# Tuning an antibody against an Erwinia adhesin

The target is an adhesin from Erwinia: MIRKIVAFALMATTLSPALAALQCGPFKLEPRQDGTIFVNGIKPEKQTMTYSGKKGDSKNVAYHLLVKNSKAPGMLSLDHIYHNGTATLKAEIVRTSSSQIKLTGYYDCEKVD

The starting antibody Fv, numbered sequentially along each chain: VH: EVQLQQSGPVLVKPGASVKISCKASGYTSLIYTIHWVRQSNGKSLEWIGRIFIAEGYTSYKHNFKDKASLTVDKSSSTAYMELHSLTSEDSAVYYCARLEGQYWGQGTTLTVSS VL: QAVVTQESALTTSPGETVTLTCRSSTGGVFLILSYNWVQEKPDHLFTGLIAGDASRVPGVPARFSGSLIGDKAALTITGAQTEDEAIYFCALQDNFQYVFGGGTKLTVL

The two are predicted to dock like this:
């Protein structure tokens, strides 16, 4: 009885376009090996990425993240822009009614050493 | 680890321009900003502006837009602030800083005196 | 433009716990606000204490801690030392800019 030994090469996922851990004001953005960007240790409910320049240009990307707020009930909407080594974050508290005040913050990002 | 080393003190006459340097060392990435701040004699700190080290992208507090020009030499990891049309009100200690990591340069004293 | 307000002066004694506060005129949206704390010692020596996420800057003594209390940012010194006599500034980060408070002179007697 011949049993085939299948060697599974673990395919290391290639680098996410924004792999560096970044501090953006009160938010720490930590990419995982699968490309998921944790925000202050919380996995986002939704994460999308678009190229802000040419398709496939990993130096010019925009992430949109929807993540639970760690400090209050509700959600945060995050726009994380990476442009040729400049990185910024826009954070907005998601409104549940049109009568709520729009609450937005804007931060530069810096790689955590 | 991370250090910011500024150029030495400057004494100039009104109407002059000066260029202050800030050399960054001990960092492993170009993903950061250099902020510029001043403190006039016995006063609070004023934020002037910031520059992204990687692309030279700048922004300024509106009252410094015509006073300061920020540049960077990426190859030497050195940020520069040029101050224009100096008056005695511009006499202060000027700092560069990485405010996310809270690293401050030692300050550059600028004296504008006739 | 926001105005950042701090106590002008506080006095404490060695071993006591003291709390410095910092408030923005634009209101208490502390959920997304970022405050930094900086110490100024004689001869214009500036040292970062607390980063914008309220974490302690590496190398800063453990007696320094940052927090949010109500609509204010707070710097707490637990067990003040005589060498903590200094001026303490807070800075609000918003709209890619920083706004500094007027500073709190801490006297330790």
């Amino acid at each position: 009885m011949i049993r085939k030994i299948v060697a599974f090469a673990l395919m290391a996922t290639t680098l996410s376009p924004a792999l560096a851990a970044l501090q953006c004001g009160p938010f720490k953005l930590e990419p995982r090996q699968d490309g998921t960007i944790f925000v202050n240790g919380i996995k986002p409910e939704k994460q999308t990425m678009t190229y802000s320049g040419k398709k496939g240009d990993s130096k010019n990307v925009a992430y949109h993240l929807l993540v639970k707020n760690s400090k209050a009930p509700g959600m945060l909407s995050l726009d994380h822009i990476y442009h040729n080594g400049t990185a910024t974050l826009k954070a907005e508290i998601v409104r549940t009614s049109s009568s709520q005040i729009k609450l937005t913050g804007y931060y530069d990002c810096e790689k955590v050493d | 680890e991370v250090q910011l080393q500024q150029s030495g003190p400057v004494l100039v006459k009104p109407g002059a321009s000066v260029k202050i340097s800030c050399k960054a060392s001990g960092y492993t990435s170009l993903i950061y900003t250099i902020h510029w701040v001043r403190q006039s004699n016995g006063k609070s700190l004023e934020w002037i502006g910031r520059i992204f080290i990687a692309e030279g992208y700048t922004s300024y507090k509106h009252n410094f837009k015509d006073k300061a020009s920020l540049t960077v030499d990426k190859s030497s990891s050195t940020a520069y602030m040029e101050l224009h049309s100096l008056t005695s009100e511009d006499s202060a200690v000027y700092y560069c800083a990485r405010l996310e990591g809270q690293y401050w340069g030692q300050g550059t004293t600028l004296t504008v005196s006739s | 433009q926001a105005v950042v307000t701090q106590e002008s002066a506080l006095t404490t004694s060695p071993g006591e716990t003291v709390t410095l506060t910092c408030r923005s005129s634009t209101g208490g949206v502390f959920l997304i606000l970022s405050y930094n704390w900086v110490q100024e010692k004689p001869d214009h020596l500036f040292t970062g204490l607390i980063a914008g996420d309220a974490s302690r800057v590496p190398g800063v003594p453990a007696r320094f801690s940052g927090s949010l209390i109500g609509d204010k940012a707070a710097l707490t010194i637990t067990g003040a030392q005589t060498e903590d006599e200094a001026i303490y500034f807070c800075a609000l980060q918003d709209n890619f800019q920083y706004v500094f408070g007027g500073g709190t002179k801490l006297t330790v007697l």

All structures and outcomes here come from computer predictions of the interface, not from measurements.

## 1. Light G52L

Q: Light G52, in CDR-L2, only grazes target G25 and P26. Is G52L predicted to bind better or worse than the starting design?

A: Worse; predicted binding drops, so the starting design remains the parent sequence. Leucine rests against target G25, but light S34 loses that residue and light D53 loses target P26. The added bulk may displace its neighbours.

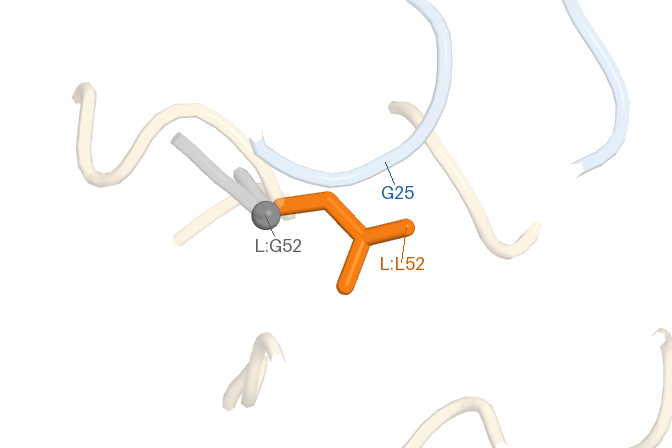
Light G52L beside target G25, with the old side chain gray, the new one orange and the target blue. Here and below, any dashes link polar atoms that lie close in one sampled model; some don't hold up in repeat predictions, and the text doesn't count them.

## 2. Heavy T33I + light S34L

Q: Heavy T33 touches target D108, and light S34 lies against target G25 and P26. Does T33I + S34L damage the interface?

A: Yes, predicted binding suffers badly. The variant has no reliable pose, so contacts cannot explain the loss, and neither swap can be blamed alone.

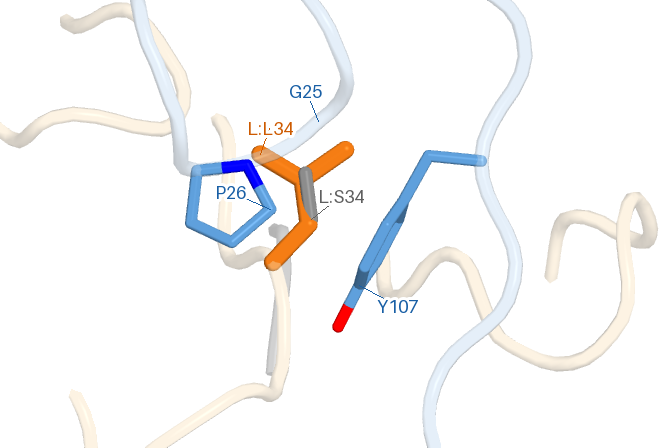
Light S34L with target G25, P26 and Y107.

## 3. Light I32L

Q: Light I32, in CDR-L1, meets target I93, L103 and T104 and makes a backbone hydrogen bond to Y107. Is I32L expected to hold on as well?

A: Yes, and even better in the model, so it becomes the parent sequence. Leucine keeps those contacts and adds target F27, while heavy G101 gains a backbone hydrogen bond to target E110. Branching one carbon farther out probably suits this hydrophobic patch.

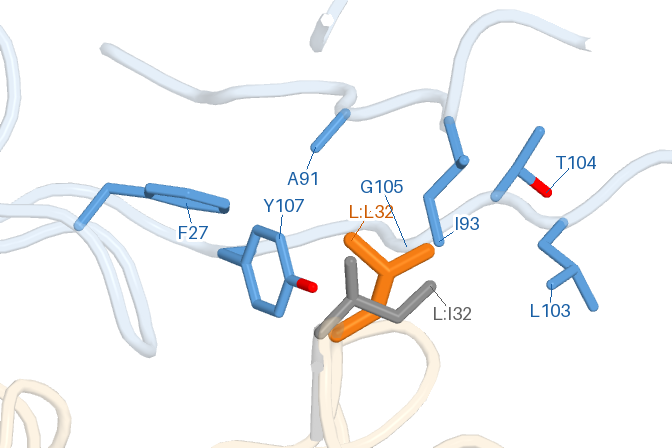
Light I32L among target F27, I93, L103 and Y107.

## 4. Light L32M

Q: Light L32 now touches target F27, I93, L103 and T104. Could L32M tighten the predicted hold?

A: No, the modelled hold is much looser. Methionine keeps the backbone bond and reaches target A91, but gives up F27 and T104. The patch seems to select for shape as well as hydrophobicity.

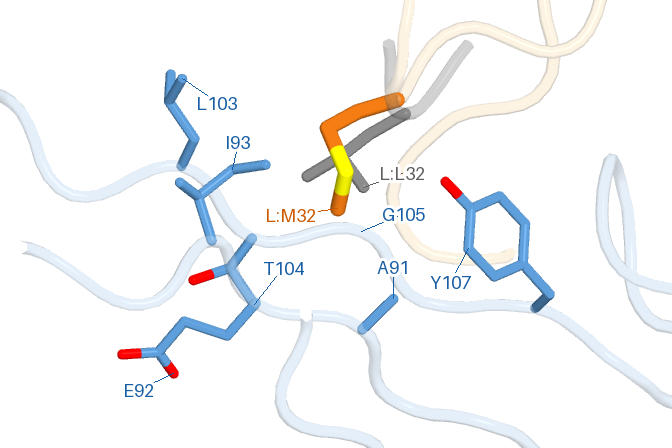
Light L32M among target A91, I93, L103 and Y107.

## 5. Heavy I31L + Y57A

Q: Heavy I31 lies against target K111, their backbones hydrogen bonded, and heavy Y57 hydrogen bonds to target H83. Does predicted binding rise or fall with I31L + Y57A?

A: Predicted binding falls sharply. Leucine retains only the backbone bond, alanine loses target H83, and light F96 loses a backbone bond to target Y106. Either swap could be responsible.

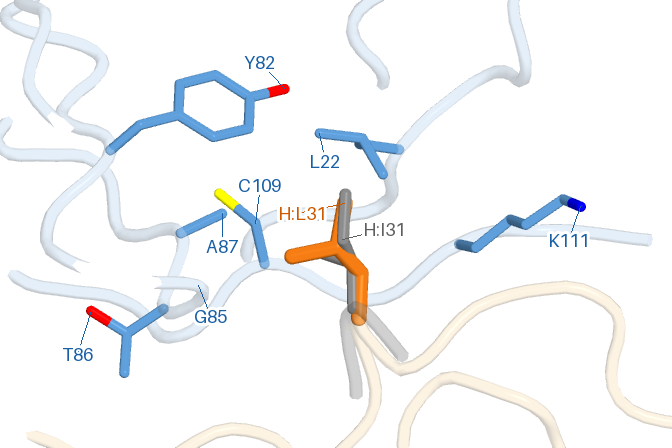
Heavy I31L near target L22, Y82, C109 and K111.

## 6. Heavy I31D

Q: Heavy I31, in CDR-H1, contacts the positively charged target K111. Does I31D harm the interface?

A: Yes, computed binding suffers greatly. Aspartate forms a salt bridge with target K111, but the backbone bond disappears, and heavy S29, Y32 and E55 each lose a contact. One charge pair apparently cannot replace a well-seated loop.

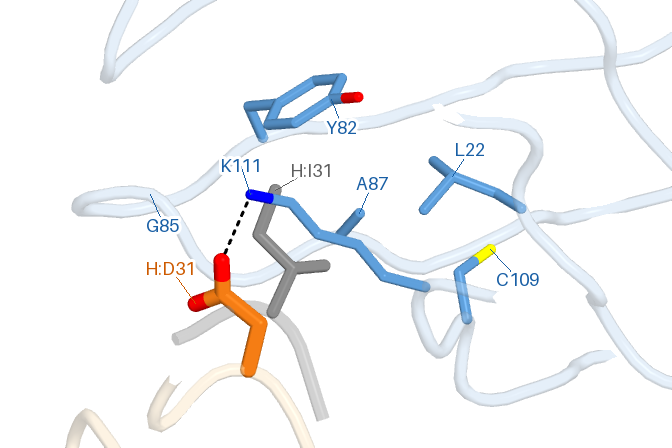
Heavy I31D near target Y82, A87 and K111.

## 7. Light L31V

Q: Light L31 touches target K71, A72 and I93. Does the modelled hold survive L31V?

A: Yes, it is predicted to improve, and the swap joins the parent sequence. Valine lets go of target A72 but adds F27, N69 and L76. A shorter side chain may let CDR-L1 settle closer.

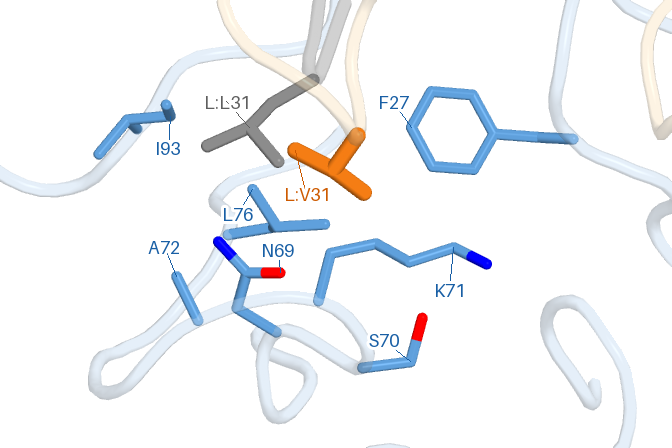
Light L31V among target F27, N69, K71, L76 and I93.

## 8. Heavy I31D with light V31 in place

Q: Heavy I31 still contacts target K111 and bonds to its backbone. Could I31D tighten the predicted hold of this parent sequence?

A: No, the computed hold is again far looser. Aspartate merely brushes target E110 and K111, and heavy Y57 loses its bond to target H83. Two losses suggest that this site tolerates a short, charged side chain poorly.

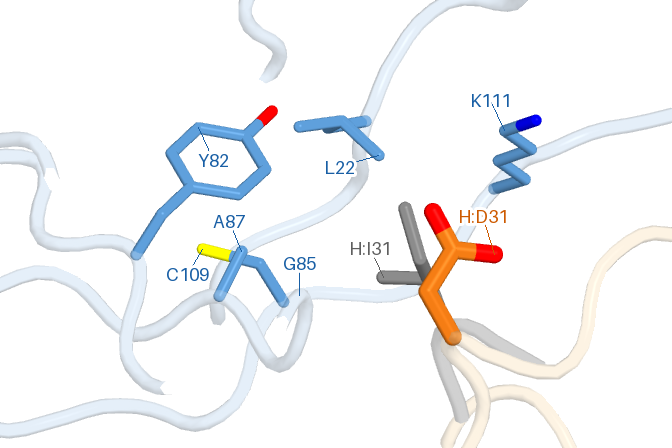
Heavy I31D with target L22, Y82, C109 and K111.

## 9. Heavy E100H

Q: Heavy E100, in CDR-H3, sits against target D108 and E110, all three negatively charged. Is E100H predicted to bind better or worse?

A: Worse; predicted binding declines. Histidine contacts target Q23 instead, light D53 loses its bonds to target Q23 and K28, and heavy G101 loses its bond to target E110. These losses may outweigh any relief from repulsion.

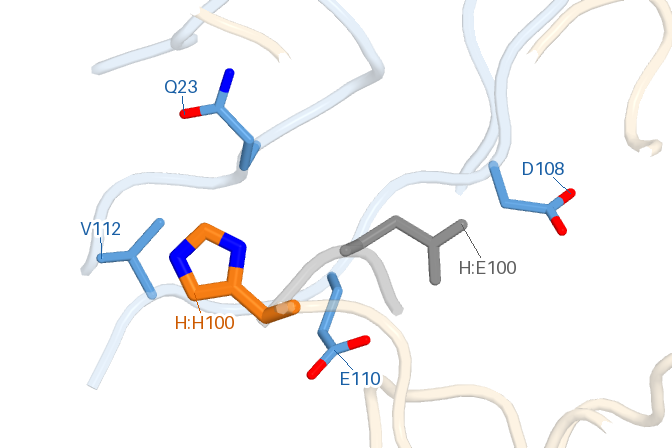
Heavy E100H with target Q23, D108 and E110.

## 10. Heavy I31T + light L32A

Q: Heavy I31 meets target K111, while light L32 nestles among target F27, A91, I93, L103 and T104. Does I31T + L32A hurt the interface?

A: Yes, predicted binding suffers severely, and no dependable pose emerges. Both swaps remove hydrophobic surface, a plausible cause, though their effects cannot be separated.

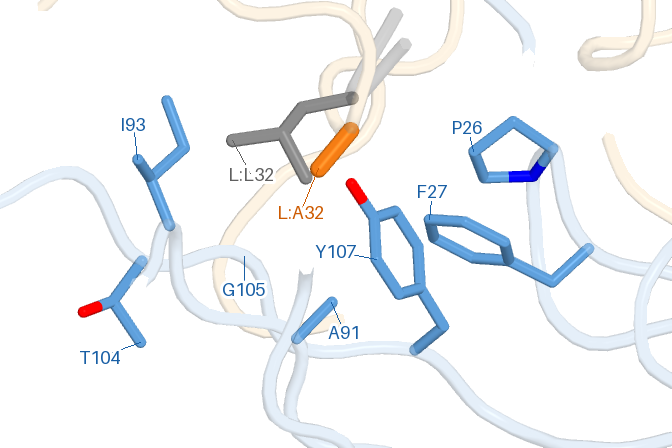
Light L32A among target F27, A91, I93 and T104.

## 11. Heavy T33N

Q: Heavy T33 rests on target D108. Is T33N expected to hold on as well as the parent sequence?

A: No, it holds less well in the model. Asparagine only skims target D108, C109 and E110, and heavy E100 trades target D108 for Q23. Looser packing around target D108 may cost more than the eased repulsion returns.

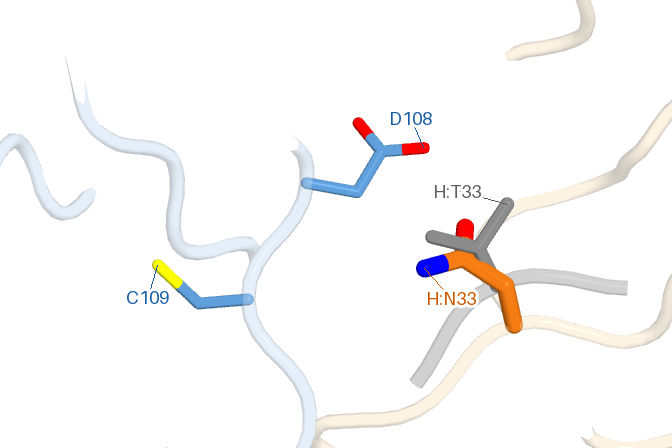
Heavy T33N beside target D108 and C109.

## 12. Heavy Y103N + light G52W

Q: Heavy Y103 grazes target E110, and light G52 grazes target Q23, G25 and P26. Could Y103N + G52W give a firmer predicted grip?

A: No, the predicted grip is far weaker. Tryptophan reaches target Q23, asparagine makes no lasting contact, and heavy R98 loses its packing against target E110. Crowding at light 52 would fit variant 1, but the heavy swap may contribute.

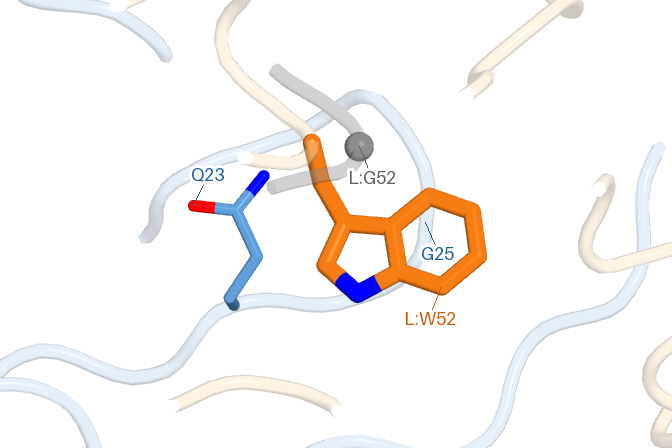
Light G52W beside target Q23 and G25.

## 13. Light V29L

Q: Light V29 touches target I93 and L103. Does V29L raise or lower predicted binding?

A: It lowers predicted binding. Leucine keeps target L103 but loses I93, and light F96 loses target D108. The longer side chain probably fits this edge of the patch less neatly.

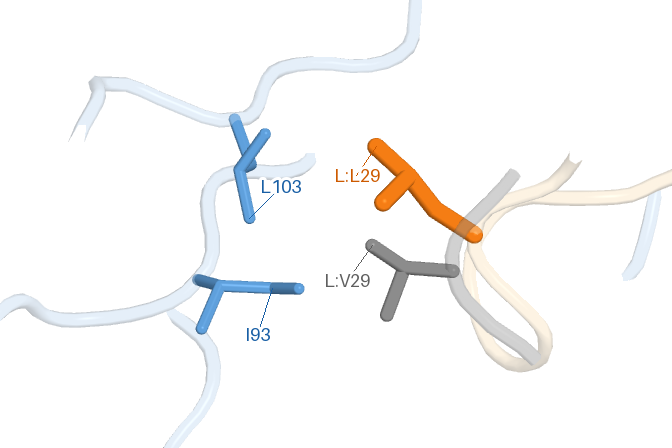
Light V29L beside target I93 and L103.

## 14. Light D53N + Q93W

Q: Light D53 touches target P26, hydrogen bonds to Q23 and forms a salt bridge with K28. Light Q93, in CDR-L3, touches target Y107. Does D53N + Q93W damage the interface?

A: No, predicted binding benefits, and both swaps enter the parent sequence. Tryptophan lies across target Y107 and D108 and hydrogen bonds to the Y106 backbone, while asparagine only brushes P26. The large ring may repay the lost polar bonds, but neither swap is tested alone.

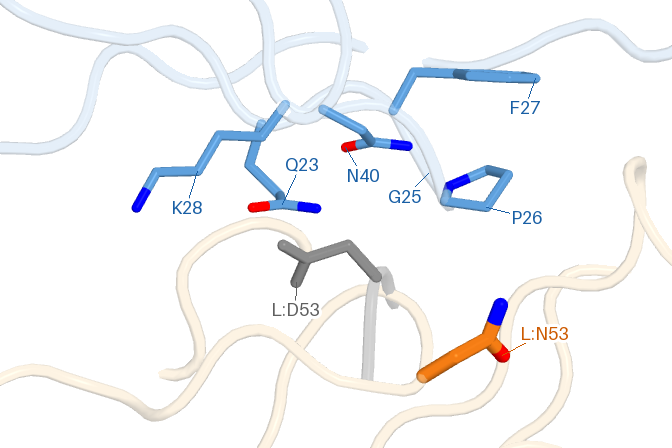
Light D53N with target Q23, P26 and K28.

## 15. Heavy R98F

Q: Heavy R98, in CDR-H3, presses against target E110 and forms a salt bridge with it. Does R98F preserve the modelled hold?

A: No, it is predicted to hold far less well, with no trustworthy pose. Phenylalanine cannot pair with a carboxylate, so the missing positive charge is a likely cause.

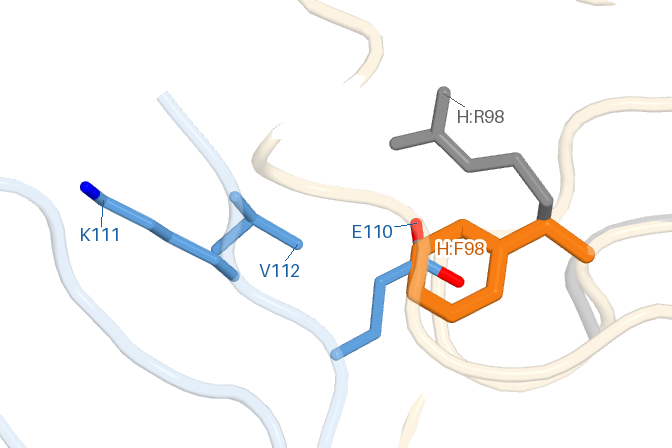
Heavy R98F laid onto the earlier design's pose, near target E110, K111 and V112.

## 16. Heavy R98V + light G52F

Q: Heavy R98 pairs with target E110, and light G52 skims target Q23, G25 and P26. Could R98V + G52F tighten the predicted hold?

A: No, the computed hold is much looser, and the pose is too uncertain to read. Earlier variants suggest that both lost charge and added bulk could matter.

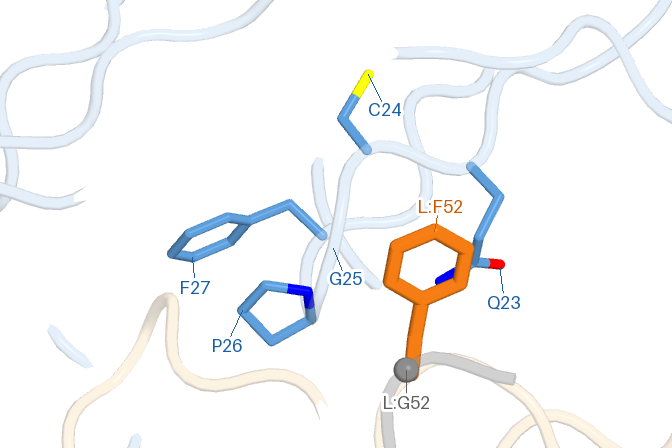
Light G52F laid onto the earlier design's pose, near target Q23, G25 and P26.

## 17. Light V29P + F30I

Q: Light V29 now touches only target L103, and light F30 rests on target K71. Is V29P + F30I predicted to bind better or worse?

A: Better; predicted binding improves, and both swaps are kept. Proline reaches target I93 as well as L103, and isoleucine maintains the K71 contact. Proline may steady the loop, though the gain belongs to the pair.

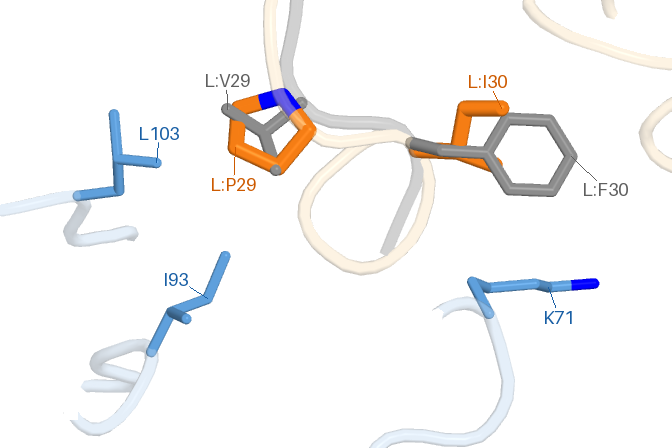
Light V29P + F30I with target K71, I93 and L103.

## What the predictions favor

The best design carries light V29P + F30I + L31V + I32L + D53N + Q93W and is predicted to bind far better than the start: VH: EVQLQQSGPVLVKPGASVKISCKASGYTSLIYTIHWVRQSNGKSLEWIGRIFIAEGYTSYKHNFKDKASLTVDKSSSTAYMELHSLTSEDSAVYYCARLEGQYWGQGTTLTVSS VL: QAVVTQESALTTSPGETVTLTCRSSTGGPIVLLSYNWVQEKPDHLFTGLIAGNASRVPGVPARFSGSLIGDKAALTITGAQTEDEAIYFCALWDNFQYVFGGGTKLTVL

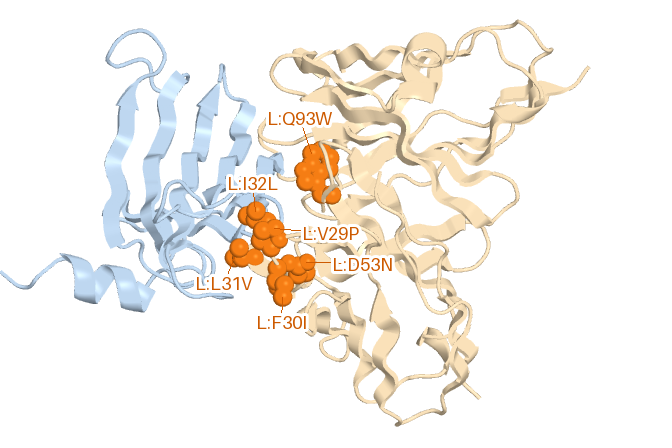
The final complex, with the target pale blue, the binder pale orange and side chains that differ from the start as orange spheres.

The predictions favor closely fitted hydrophobic side chains in CDR-L1, facing target F27, L76, I93 and L103. Valine at light 31 and leucine at light 32 each help as single swaps, while light P29 and I30 help as a pair. They also favor light W93 against target Y106 to D108, at least alongside light N53.

On the heavy chain, they favor keeping I31, with its backbone bond to target K111, and the positive R98 opposite target E110. Heavy R50 and F52 add a salt bridge and aromatic packing at target D108, though no swap tests them.

They disfavor bulk at light 52, leucine at light 29, methionine at light 32, aspartate at heavy 31, asparagine at heavy 33 and histidine at heavy 100. Against this target, a better charge match on paper seems not to be worth disturbed packing or a lost backbone hydrogen bond.